# Designing a nanobody against a DUF4760 protein

The nanobody covered a largely helical surface of a DUF4760 domain-containing protein from Bacillota. Aromatic and aliphatic side chains lay among polar ones there, and a loop supplied an arginine.

Target sequence: MSLKEKIEIGTSVISMLSIFFGMWFGFYQIKSTLLEQRFSNRLELADDLMSKYISLSEYASKAAFYLVADANDQAKNFKEYSGCVKKHMEELEKIKSKIAAYGSAELVSLFFDSYNDIQLKIQTRRIDFASCRNYFHSMPLIASCIKYDLTGEEVNPSIFYNSFMKELKKLEEAKGMEKFHETMIITNNKLVKKYNLSNKFIWKEVKE

Starting nanobody: EVQLVESGGGLVQAGGSLRLSCVASGITLSSLGAAWYRQPPGNERDWVATIVFDFTFYADSVKGRFTVSRDNAKNTLYLQMNSLEPEDTATYYCWDPLAGIWGQGTLVTVSS

Folding the sequences together gives this model.
């Protein structure tokens, strides 16, 4: 094989390697850019979804408070109750499609079992206090599931209850309401087992 | 067609009693806050009473005299009015929060 033939083969090989390297580097750049966009979009979704779920949880807490409060001003209590229910329903409708699209199987099952049950009872006008109570008792656990699905952090449901449902805590001092908190803990722990959720979501009573 | 129809109004002497009924058709009455309002002659509508599940709410002017109730089997909202006063004279309306509709009203007149 002549020196000229060896140089021509070597030049062709270098050219092909340069093309393959260029393509590999281009794939690497595209893949890196797409990964950064997906991470940024996921953080924005996490913030939006958590913000909306906190908001609807606060409205639910206030609605329940005004419903059962022993009030000297029942006109105000009914007006506040009605406003909170309306705003709760508005926020709930905003988040359900996002949970369906992005939630884990456990979150989707937990959320939509609760959502579909309460919606059916509203639509058939068979809603009662027990149904609303069960719906409210699942809300701190759903918040924990949302946080876990979107961030990987395992936050105990008690933190969401204590932070965003404070109006219900005020009711626990009222006569006949002492067991509301205990019933919420029992319901939470039953749901953790039912949906095979993290043991870190087991709500333990805080000794005082 | 969704309708609320009030009945049971009329003329009654002070201290007397009346029972108003509101029958819903085309919709089952909501447990979330079906309500009674009243409009005195020449005045705005005032809230009277609401029932949410088994919880009842009353305007101060009617507490202890009026009782709101619901019969789910009859799809009917009731207002039992006792110890009626001339100030209770008004057209009484039924309201359903989910349908966002009013009834046509039933006139109550309380004479001295």

Numbering ran sequentially along each chain, without an antibody scheme. The binder's CDR2 loop set F53, F55 and F57 around target L67, while CDR1 and CDR3 met at target R125. All structures and binding effects here were computed, and would need experiments to confirm them.

1. Honestly, the T50→R + F57→Q mutant looked like a step backward in predicted binding. In CDR2, T50 had touched target F78, and F57 had covered target L67, Q74, N77 and F78. The mutant could not be placed reliably; charged and polar replacements probably suited this greasy patch poorly.

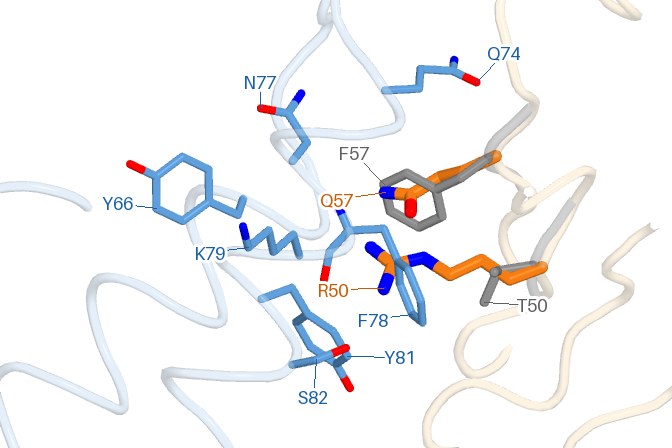
T50→R + F57→Q overlaid on the earlier pose near target Q74, N77 and F78, with old side chains gray, new ones orange and target residues blue. Each close-up shows one of several predicted models, with close polar atoms joined by dashes; a bond that most other predictions lack is treated as absent in the text.

2. The F53→W mutant was classed as reducing predicted affinity. This CDR2 phenylalanine had rested against target L67, I127, D128 and C132. Tryptophan left the binding arrangement uncertain, perhaps because its larger ring did not fit.

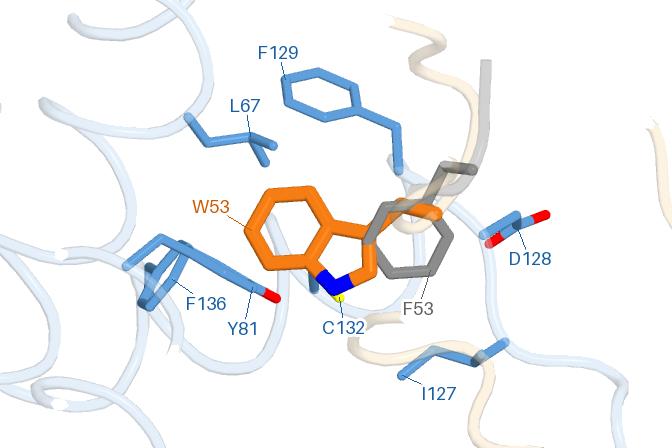
F53→W beside target L67, I127, D128 and C132.

3. So, Y58→L + P97→F versus the working design: the mutant was predicted to bind far tighter, and both replacements were kept. In CDR3, P97 had lacked a steady partner, whereas F97 lay against target S82 and V85. Binder position 58 retained its backbone hydrogen bond to target Q74, and binder L32 gained one to target Y81. The new ring plausibly helped by burying surface, though neither replacement was tested alone.

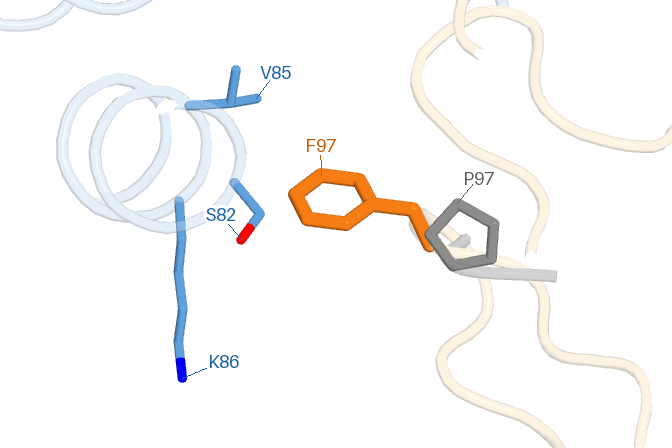
P97→F beside target S82, V85 and K86.

4. With S31→E + G100→E, recognition of the target was expected to improve, and both joined the working design. CDR1 position 31 still touched target I127, although binder F53 no longer did. In CDR3, E100 grazed target K86, where glycine had made no lasting contact. Charge attraction may have helped, but the contacts explained little.

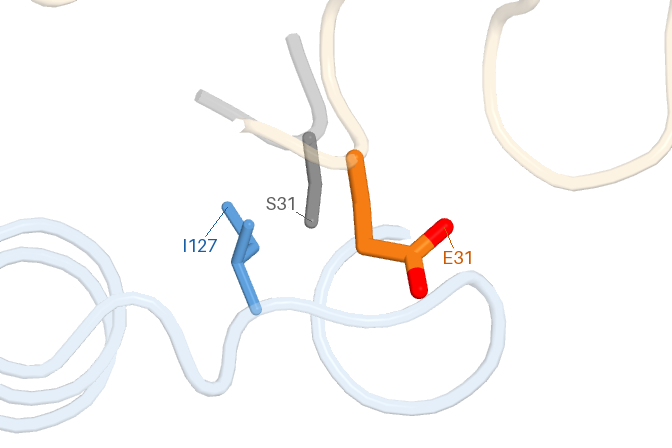
S31→E beside target I127.

5. The F55→W + F57→R mutant looked like a long step backward in predicted binding. In CDR2, W55 kept target L67 and V68 and added F129, but R57 traded broad packing for a hydrogen bond to target Q74. Binder L32 and W47 also lost target I127 and F78, respectively. These losses apparently outweighed the gains, including a salt bridge from binder E100 to target K86.

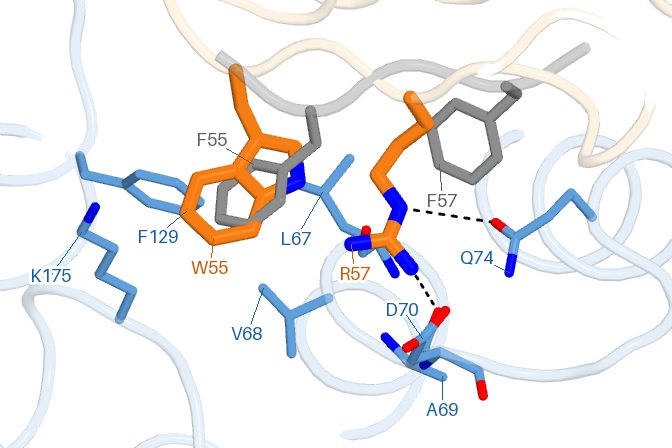
F55→W + F57→R near target L67, V68, Q74 and F129.

6. For L32→Y + F97→H, the computed classification was strongly affinity-reducing. CDR1's L32 had touched target I127 and bonded through its backbone to target Y81, while binder F97 had covered target S82, V85 and K86. No dependable arrangement emerged, so either tyrosine's bulk or histidine's polarity could have contributed.

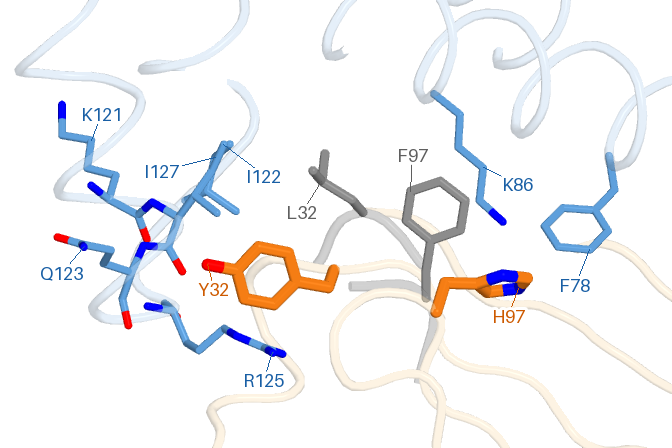
L32→Y + F97→H overlaid on the earlier pose near target K86, I122 and I127.

7. Set against the working design, F55→M + L58→G was predicted to bind far more weakly. Binder M55 kept target L67 but lost V68, while binder G58 preserved the backbone bond to target Q74. Reduced hydrophobic coverage and a more flexible CDR2 were both plausible costs, which a salt bridge between binder E100 and target K86 did not offset.

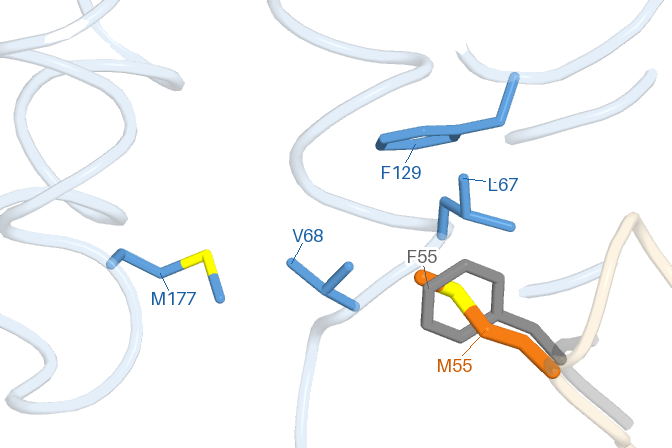
F55→M beside target L67, V68 and F129.

8. With F53→P + F97→L, recognition was expected to deteriorate sharply. The binder gave up the ring lying on target L67, D128 and F129, along with the ring on target S82, V85 and K86. Its placement became uncertain; besides the lost aromatic surface, proline may have distorted CDR2.

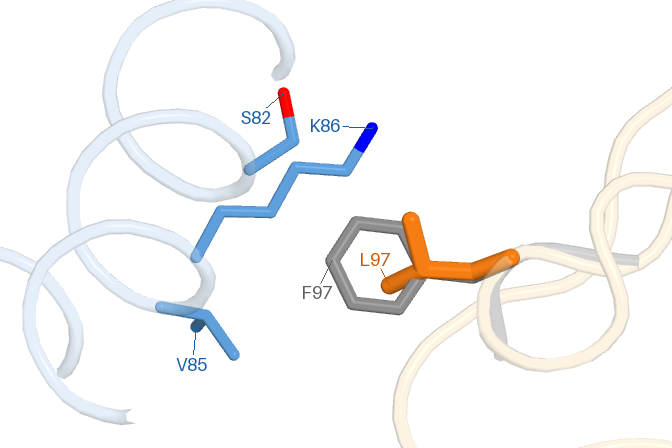
F97→L overlaid on the earlier pose near target S82, V85 and K86.

9. Frankly, L32→F + V52→I looked like a major setback in modelled binding. In CDR2, I52 added target F78 to valine's contacts with target L67 and Y81. However, binder F32 moved to target I122, losing I127 and the backbone bond to Y81, and binder F97 lost target K86. The larger side chains may have shifted a close fit.

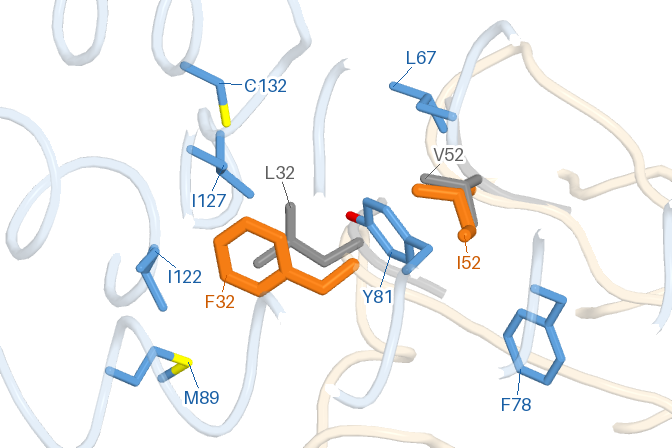
L32→F + V52→I near target L67, F78, Y81, I122 and I127.

10. The F53→V + F57→V mutant was classed as greatly reducing predicted affinity. These CDR2 rings had shared target L67 and reached target F129 and F78, respectively. The mutant had no convincing placement. Valine is hydrophobic too, but was probably too short to span that surface.

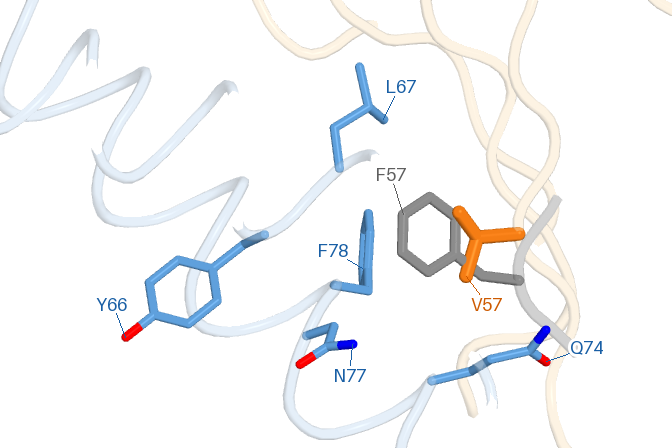
F57→V beside target L67, Q74, N77 and F78.

11. So, V52→L + F57→Y versus the working design: much weaker binding was predicted. Binder V52 had sat against target L67 and Y81, and binder F57 against target L67, Q74, N77 and F78. The new contacts could not be assigned reliably, but there may have been little room for a longer branch or an added hydroxyl.

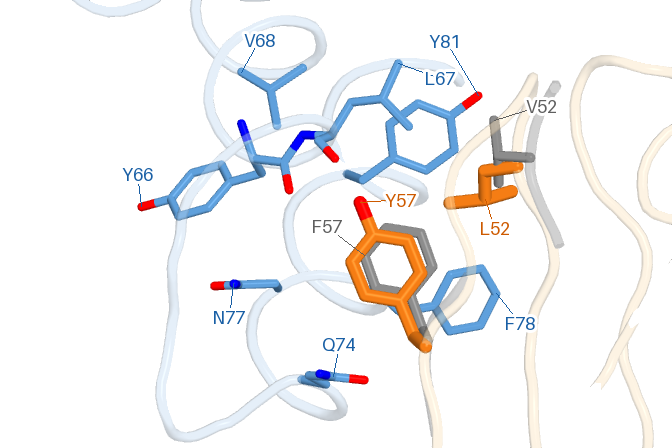
V52→L + F57→Y overlaid on the earlier pose near target L67, F78 and Y81.

12. With L32→Y alone, recognition was expected to deteriorate severely. Leucine's contact with target I127 and backbone bond to target Y81 gave way to an uncertain arrangement, possibly through crowding. This replacement was therefore sufficient for a loss like that in mutant 6, leaving the effect of F97→H unknown.

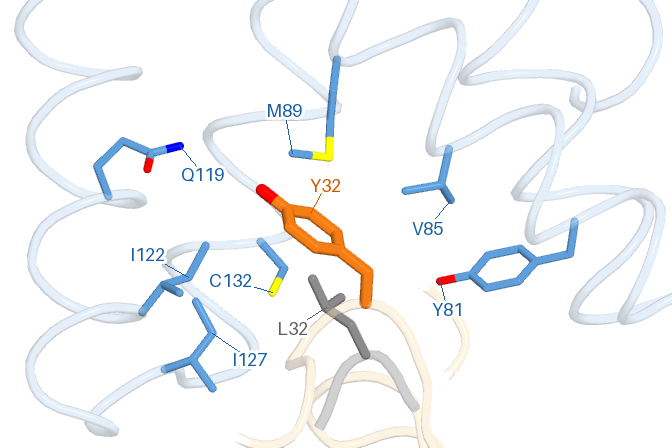
L32→Y beside target Y81, I122 and I127.

13. Honestly, the T50→S mutant looked like an improvement in predicted binding, and it became the working design. In CDR2, serine kept threonine's contact with target F78, and binder V52 now reached that ring too, although binder L98 lost target M89. Removing a methyl group may have let the loop settle closer.

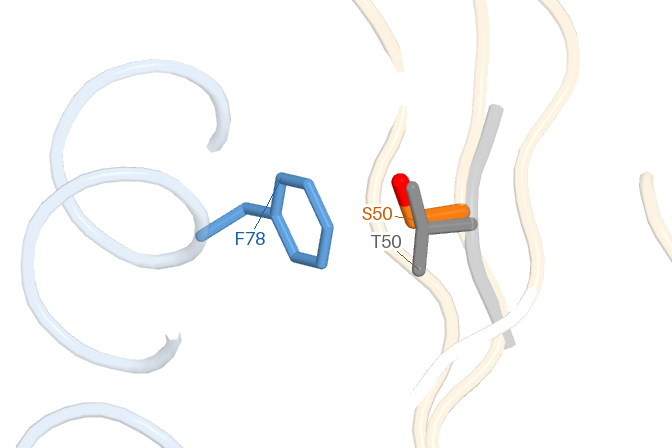
T50→S beside target F78.

14. For F55→L + F97→V, the computed classification was strongly affinity-reducing. Binder F55 had by now covered target L67, V68, F129 and A174, of which leucine kept only L67. Binder V97 still touched target S82 and V85. Target R125 exchanged binder I27 and T28 for hydrogen bonds with binder N72, suggesting that the smaller side chains let the nanobody shift.

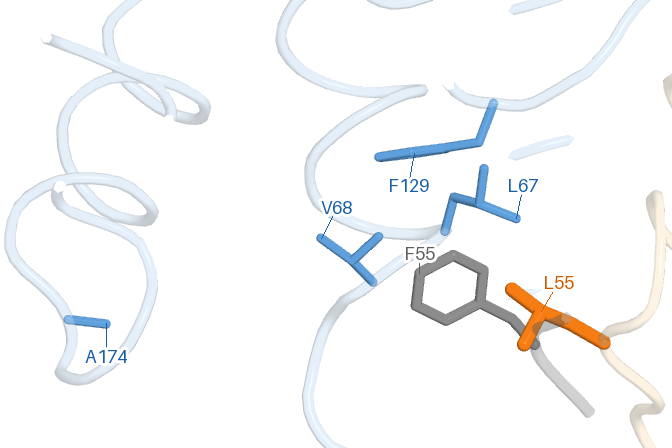
F55→L beside target L67, V68, F129 and A174.

15. Against the working design, E31→L + F53→T was predicted to bind far more weakly. Binder L31 extended beyond target I127 to R125 and R126, but binder T53 kept only target D128, losing F129 and C132. Binder I27 and T28 again released target R125. Added CDR1 packing seemingly could not compensate for these losses.

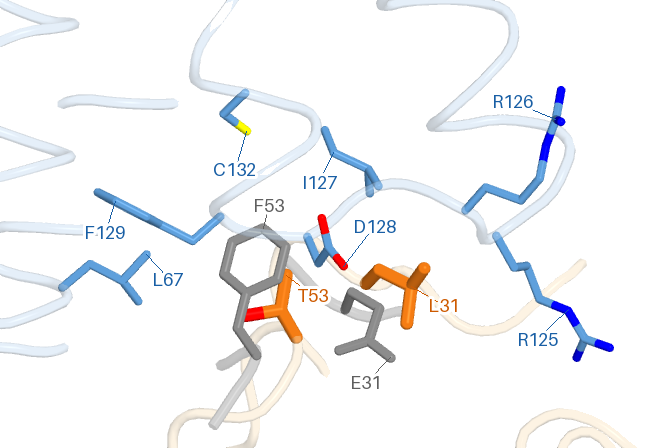
E31→L + F53→T near target R125, I127, D128, F129 and C132.

16. With L32→F + F55→L, recognition was expected to deteriorate greatly. Binder F32 preserved leucine's contacts this time, but binder L55 again held only target L67. Target R125 lost its hydrogen bond to binder T28 and its salt bridge to binder D96, so the disturbance appeared to spread beyond the replaced positions.

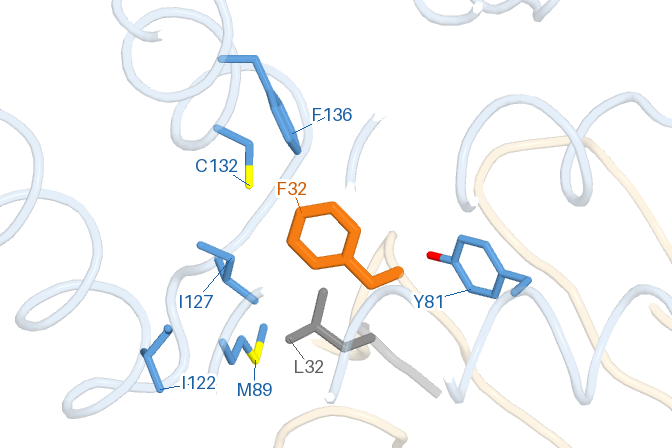
L32→F beside target Y81, I122 and I127.

The best design carried S31→E + T50→S + Y58→L + P97→F + G100→E. Its interface was modelled with confidence, and its predicted binding was far better than the starting nanobody's.

Final nanobody: EVQLVESGGGLVQAGGSLRLSCVASGITLSELGAAWYRQPPGNERDWVASIVFDFTFLADSVKGRFTVSRDNAKNTLYLQMNSLEPEDTATYYCWDFLAEIWGQGTLVTVSS

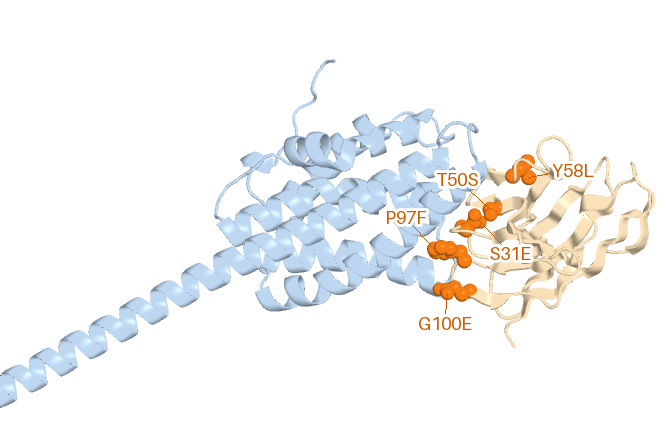
The whole final complex, with the target pale blue, the binder pale orange and side chains differing from the start as orange spheres.

The predictions favored phenylalanines at binder positions 53, 55 and 57, spread across the target surface around L67, F78 and F129, and another at binder position 97 against target S82 and V85. They favored modest side chains at binder L32, V52 and S50, with binder T28 and D96 holding target R125. Glutamates at binder positions 31 and 100 helped as a pair. The choices to avoid were a ring at binder position 32 and smaller, larger or more polar substitutes for those phenylalanines, although most of that evidence came from paired replacements.